# Substitutions in an antibody Fv against a halobacterial DUF2267 protein

The starting design was an antibody Fv that sat across several helices and adjoining loops of its target, a DUF2267 domain-containing protein from Halobacteria.

Target sequence: MERESILDGIQRRATFDSRWEAERAVLATLRTLGEYVSEKQVDKLATRLPPQFGDALTERSGRSPRSYSVDGFVVRVAQREGHDVSTTEALVHVRATLATLADLDLQVELAEVRKQLPEEFETLFGTQGLRAE

Starting design: VH: EVQLVQSGAEVKKPGSSVKVSCKASGYTSRISVIHWVRQAPGQGLEWIGYIIPYFGFTKYAQKFQGRVTLTSDKSTSTAYMELSSLRSEDTAVYYCARLRHRLDAMAVWGQGTTVTVSS VL: DIQMTQSPSSLSASVGDRVTITCRASEHIYDKLSWYQQKPGKVPKLLIYNADNLYEGVPSRFSGSGSGTDFTLTISSLQPEDVATYYCQHNLVFSHTFGQGTRLEIK

Predicted structure:
Amino acid sequence: MERESILDGIQRRATFDSRWEAERAVLATLRTLGEYVSEKQVDKLATRLPPQFGDALTERSGRSPRSYSVDGFVVRVAQREGHDVSTTEALVHVRATLATLADLDLQVELAEVRKQLPEEFETLFGTQGLRAE
Amino acid sequence: EVQLVQSGAEVKKPGSSVKVSCKASGYTSRISVIHWVRQAPGQGLEWIGYIIPYFGFTKYAQKFQGRVTLTSDKSTSTAYMELSSLRSEDTAVYYCARLRHRLDAMAVWGQGTTVTVSS
Amino acid sequence: DIQMTQSPSSLSASVGDRVTITCRASEHIYDKLSWYQQKPGKVPKLLIYNADNLYEGVPSRFSGSGSGTDFTLTISSLQPEDVATYYCQHNLVFSHTFGQGTRLEIK
Repeated sequence: MERESILDGIQRRATFDSRWEAERAVLATLRTLGEYVSEKQVDKLATRLPPQFGDALTERSGRSPRSYSVDGFVVRVAQREGHDVSTTEALVHVRATLATLADLDLQVELAEVRKQLPEEFETLFGTQGLRAE
Repeated sequence: EVQLVQSGAEVKKPGSSVKVSCKASGYTSRISVIHWVRQAPGQGLEWIGYIIPYFGFTKYAQKFQGRVTLTSDKSTSTAYMELSSLRSEDTAVYYCARLRHRLDAMAVWGQGTTVTVSS
Repeated sequence: DIQMTQSPSSLSASVGDRVTITCRASEHIYDKLSWYQQKPGKVPKLLIYNADNLYEGVPSRFSGSGSGTDFTLTISSLQPEDVATYYCQHNLVFSHTFGQGTRLEIK
């Protein structure tokens, strides 16, 4: 899986001022996700990702998140993106990132991730309302 | 420059529905989150829910879940709030509001729409 | 839903007084809190966002502080035009609940 395919996919699904902003959004999402998922599932997913993104996902593996709520997840993503990204923007970025990975042949791995997350995290998965182009 | 213009006052009977519109004018940004808030006479502000029109994504306050539907029409830059099974307690001024910048707060407010529910 | 509790519900103060209004969230809301001013018959106006950032055009006598669950709006020197009801609101991702409001009057 190519790094550029992931960046192209997220930019088709969300609005970014630059490709740098899209990259920061992917990195922030993966770093945060790694705190919520078992090391086993993190390692499986990371082997399917380009090295930079796989490294982001594993960076915080084995740590407990500061909050197990879906609100806390999205707030943390916004903080990691920096640059005054709002939590509403971060929600869009998270949904676009997960949808892009699913479309790039990671549906099985993401389904395993979804099973490890609290029910309220289901709002982060799915493509309804994302940009089609 | 950005304005939110709401539809006119409504008088409704209990058990009916109301649909309030909120049109953005002067808006140049594609990013939009439209919130709906109400205020009963002499009462405080009450958050109803929001829609992210570009994504069709909605969230509702628990109190309104099942009675409210938020929709939007991108071609006319208009958001809608429909409240069903109206009761006298639903008599209020209904506002739409939105973010203006990279804020999570409601910087721009519509003028309000008075909905009166009476027998 | 997270409950937002303002204190006091109403207060009277003299022009020039320092006024403090508090807001408490039932759960941790980070710095995701805003303050609004509403004058009778008018739409609400944003004063403070993200706990302590002054919105454009708001007089510098207004300030906000706090994080987590306890937040404060301060008016350093009350002016006659500050007579209004003040609301806090949390701004988490999936809900945006208001406090019950604080009515401010001049003695």

All structures and effects described here came from computational prediction, and none was measured. Binder residues carry the prefix H: (heavy chain) or L: (light chain), and target residues carry none. Numbering is sequential along each chain and follows no antibody scheme.

In the light chain, L:L92, L:V93 and L:F94 of CDR-L3 gathered around D71, while L:Y30 lay against G72 and V75. In the heavy chain, the aromatic residues of CDR-H2 met L91, V92, R95 and the target's C-terminal tail. CDR-H3 placed H:R102 among acidic side chains and H:D104 beside S86 and T87.

## H:I31->D

In the model, H:I31->D appeared to leave the binder no better or worse at binding the target. The isoleucine had only grazed E89, and the aspartate put a negative charge near that glutamate. New hydrogen bonds from H:H101 to E89 and from H:D104 to T88 may have offset the repulsion. The starting design was kept.

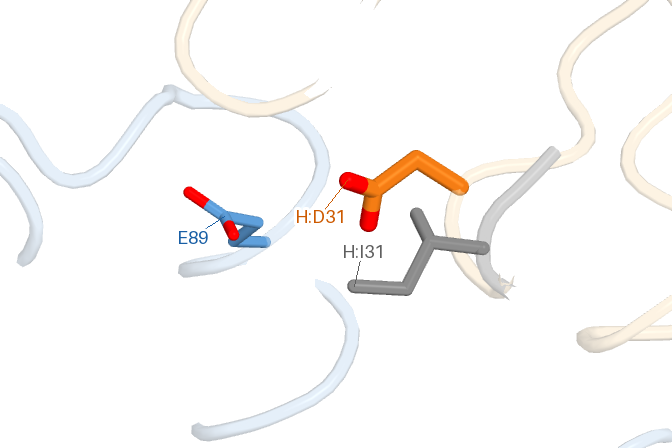
H:I31->D beside E89, with the old side chain in gray, the new one in orange and the target in blue. In every panel, a dashed line is a polar contact in that particular model; some don't hold up in repeat predictions, and the text doesn't count them.

## L:Y30->N

Between L:Y30->N and the starting design, the predicted advantage in binding went to the starting design. The tyrosine had rested on G72 and V75, whereas asparagine found no lasting contact. The backbone hydrogen bonds from L:V93 and L:F94 to D71 also disappeared. A glycine leaves a shallow patch on a helix, which a broad ring probably covered better than a short amide could.

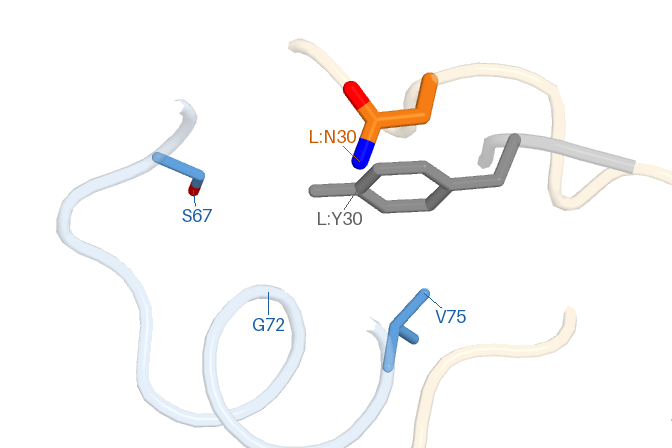
L:Y30->N with target residues S67, G72 and V75.

## L:V93->E

With L:V93->E, predicted affinity fell far below that of the starting design. The valine had nestled among D71, V74, T87 and L91. The variant could not be placed reliably on the target, so its contacts were unknown. A plausible cause was the cost of burying a carboxylate in a partly hydrophobic site next to the acidic D71.

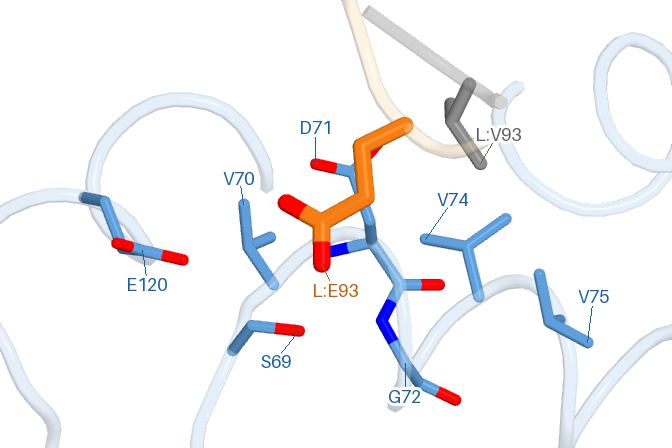
L:V93->E laid onto the earlier design's pose, near target residues including V70, D71, V74 and V75.

## H:R102->H

The binder carrying H:R102->H roughly matched the starting design in modelled binding. Arginine had formed salt bridges with D17, E21 and E89 and a hydrogen bond to the backbone of H83. Histidine stayed against D84 and hydrogen-bonded to its backbone and to E89. Polar contacts apparently could stand in for the salt bridges, but the substitution was not adopted.

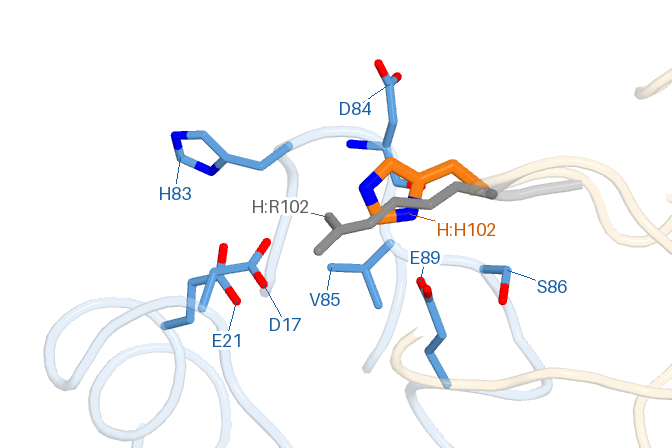
H:R102->H among target residues including D17, E21, H83, D84 and E89.

## L:K32->Y

Taken alone, the L:K32->Y variant was expected to bind about as tightly as the starting design. Lysine had scarcely reached T87, while tyrosine settled against both T87 and V75. H:I52 gained contacts too, but L:Y30 left G72 and H:R102 lost its salt bridge with E89. Gains and losses may have cancelled, and the lysine stayed.

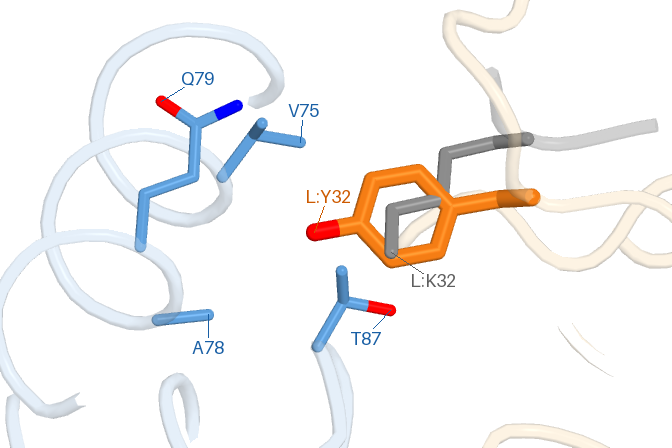
L:K32->Y with target residues V75, A78, Q79 and T87.

## H:V33->R

Once H:V33->R was made, the binder was predicted to grip the target far more loosely than the starting design. Arginine kept the valine's contact with T88 and even added a hydrogen bond to it. However, H:R102 lost its hydrogen bond to H83 and its packing against E89. The long, charged side chain may have crowded a space suited to a small one, disturbing CDR-H3.

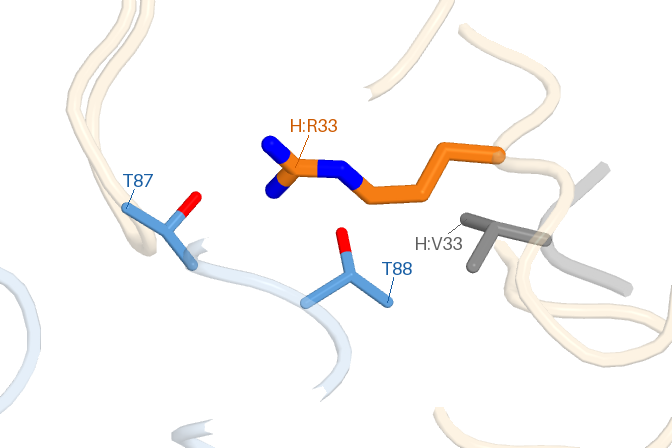
H:V33->R beside target residues T87 and T88.

## L:Y30->V

In the model, L:Y30->V appeared to make the binder worse at binding than the starting design. Valine gave up the contacts with G72 and V75 and only brushed Q79, although L:K32 came to rest on T87. Since both asparagine and valine fell short, the tyrosine's reach and flat shape probably mattered more than hydrophobicity alone.

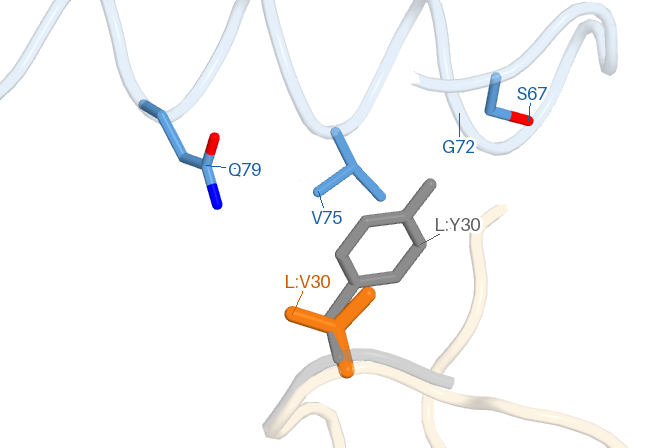
L:Y30->V with target residues S67, G72, V75 and Q79.

## L:L92->Y

Set against L:L92->Y, the starting design held a large advantage in computed binding. Leucine had lain against D71, and tyrosine touched V75 as well. Yet the binder shifted on the target, parting H:F57 from L91 and L:Y30 from G72. The larger ring seemed to fit only at the expense of contacts in both chains.

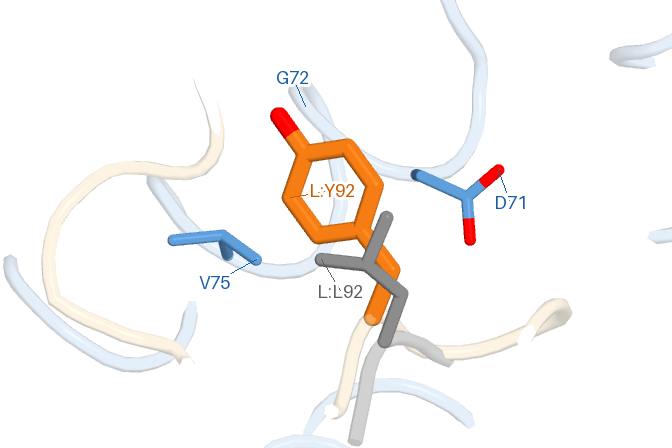
L:L92->Y beside target residues D71, G72 and V75.

## L:V93->P

With L:V93->P, predicted affinity improved over the starting design, and the variant became the best design so far. Proline kept the contacts with D71, V74 and T87 and exchanged L91 for V75. Lacking an amide hydrogen, it gave up the valine's backbone hydrogen bond to D71. Its compact ring may have repaid that loss by fitting the helix face and stiffening CDR-L3.

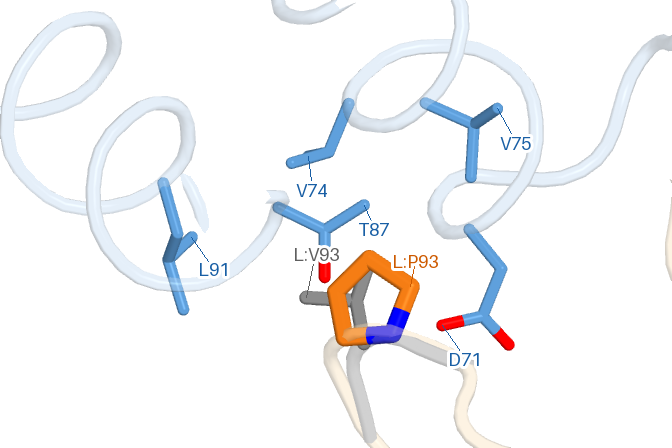
L:V93->P among target residues D71, V74, V75, T87 and L91.

## H:F55->Y

The binder carrying H:F55->Y outperformed the best design so far in modelled binding. In that design, the phenylalanine had touched A14, V92, G129 and R131. Tyrosine preserved these contacts, added L130 and hydrogen-bonded to the backbone of T15, while H:K59 gained a hydrogen bond to T123. The hydroxyl probably supplied a polar anchor without sacrificing aromatic packing. It was carried forward with L:P93.

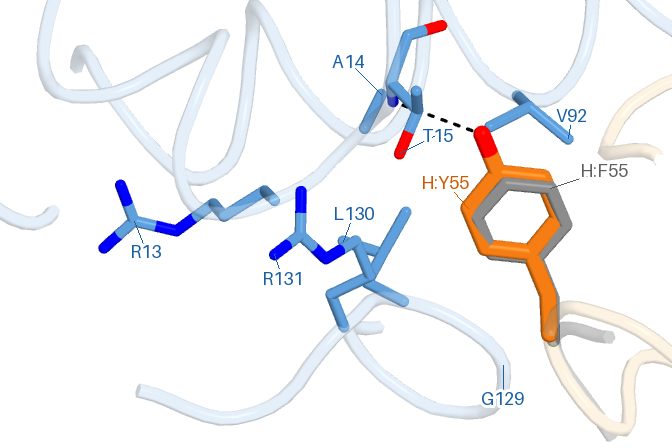
H:F55->Y among target residues including A14, T15, V92, G129, L130 and R131.

## L:P93->R

As a single change, L:P93->R was expected to make binding far weaker than in the best design so far. Proline had fitted against D71, V74, V75 and T87, but the arginine variant yielded no dependable arrangement on the target. Both charges had now fared badly here, suggesting that length and charge burial were the problem, beyond any repulsion from D71.

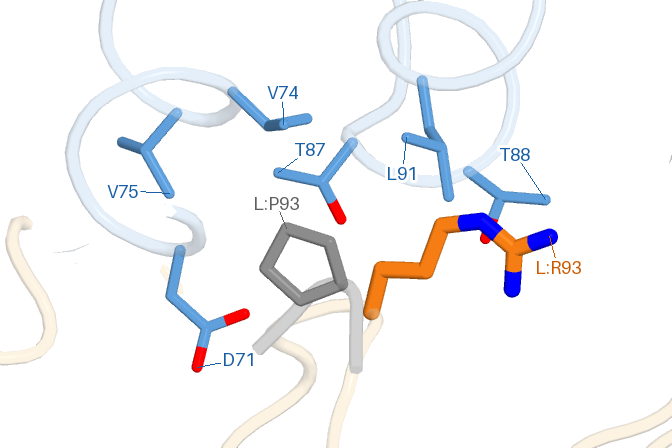
L:P93->R with target residues D71, V74, V75, T87, T88 and L91.

## H:I31->N

After H:I31->N, the predicted grip was about as tight as that of the best design so far. The isoleucine by now lay against E89, and asparagine made only glancing contact with it. Together with the aspartate result, this suggested that the position contributed little. Isoleucine was retained.

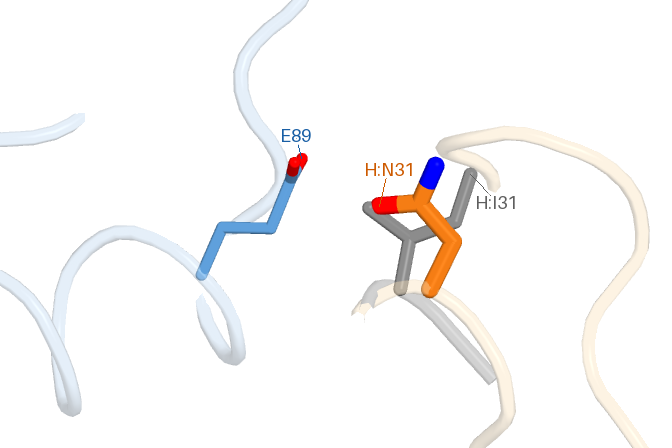
H:I31->N beside target residue E89.

## L:F94->Y

In the model, L:F94->Y appeared to leave the binder worse at binding than the best design so far. Tyrosine retained the packing against V70, D71, L91 and T123 and the backbone hydrogen bond to D71. It also hydrogen-bonded to T123, but H:K59 lost its own bond to that residue. The hydroxyl may have merely replaced an existing partner while paying to shed water, and phenylalanine was kept.

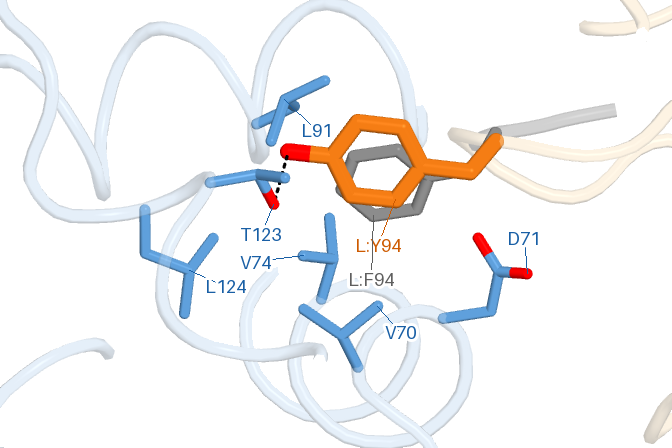
L:F94->Y among target residues V70, D71, V74, L91, T123 and L124.

## H:Y54->R

Between H:Y54->R and the best design so far, the predicted advantage in binding went to the variant, which was adopted. Arginine hydrogen-bonded to T15 as tyrosine had, without packing against it. H:Y55 moved its hydrogen bond from the backbone of T15 to that of R13, H:I31 reached V92, and H:R102 gained a salt bridge with E21. Contacts of H:I52 with T88 and H:Y55 with A14 were lost. The arginine's own contacts did not explain the gain, which may have come from this wider adjustment.

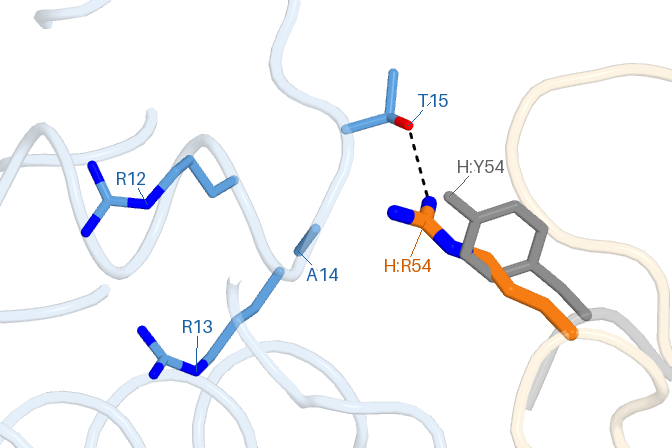
H:Y54->R, with the old binder laid onto the new pose, beside target residues R12, R13, A14 and T15.

## The resulting design

The best design overall combined L:V93->P, H:F55->Y and H:Y54->R. It was predicted to bind far better than the starting design, and its interface was modelled with confidence.

Final design: VH: EVQLVQSGAEVKKPGSSVKVSCKASGYTSRISVIHWVRQAPGQGLEWIGYIIPRYGFTKYAQKFQGRVTLTSDKSTSTAYMELSSLRSEDTAVYYCARLRHRLDAMAVWGQGTTVTVSS VL: DIQMTQSPSSLSASVGDRVTITCRASEHIYDKLSWYQQKPGKVPKLLIYNADNLYEGVPSRFSGSGSGTDFTLTISSLQPEDVATYYCQHNLPFSHTFGQGTRLEIK

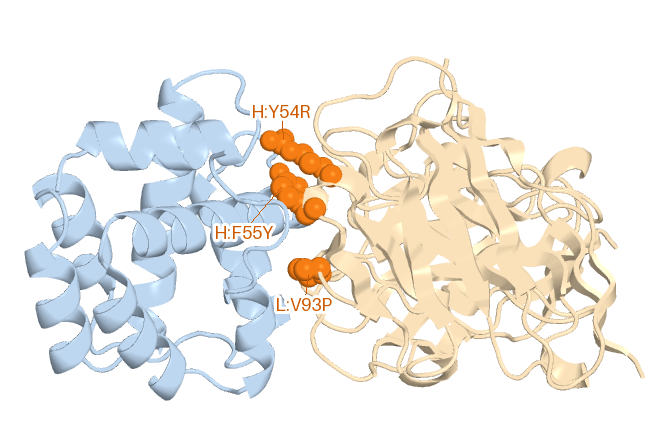
The whole final complex, with the target in pale blue, the binder in pale orange and the side chains that differ from the start as orange spheres.

## What this target wants from a binder

Along the target helix from V70 to V75, the predictions favored close, largely nonpolar packing. That meant a broad ring at L:30, leucine over tyrosine at L:92, a compact uncharged residue at L:93 (proline was the best tried), and phenylalanine over tyrosine at L:94.

In the heavy chain, they favored arginine at H:54 and tyrosine at H:55, both hydrogen-bonding to the target stretch from R13 to T15, with the ring also covering V92. In the final model, H:F57 lay on L91 and R95, H:D104 bonded to T87 and T88, and H:R30 paired with D17, E21 and E89, although none of these positions was varied. H:102 accepted arginine or histidine beside E89, and H:31 and L:32 tolerated the substitutions tried.

The predictions argued most strongly against long, charged side chains at L:93 and H:33 and a bulky ring at L:92, and also against shortening L:30. An added hydrogen bond or contact was no guarantee of better predicted binding, because it could displace others across the interface.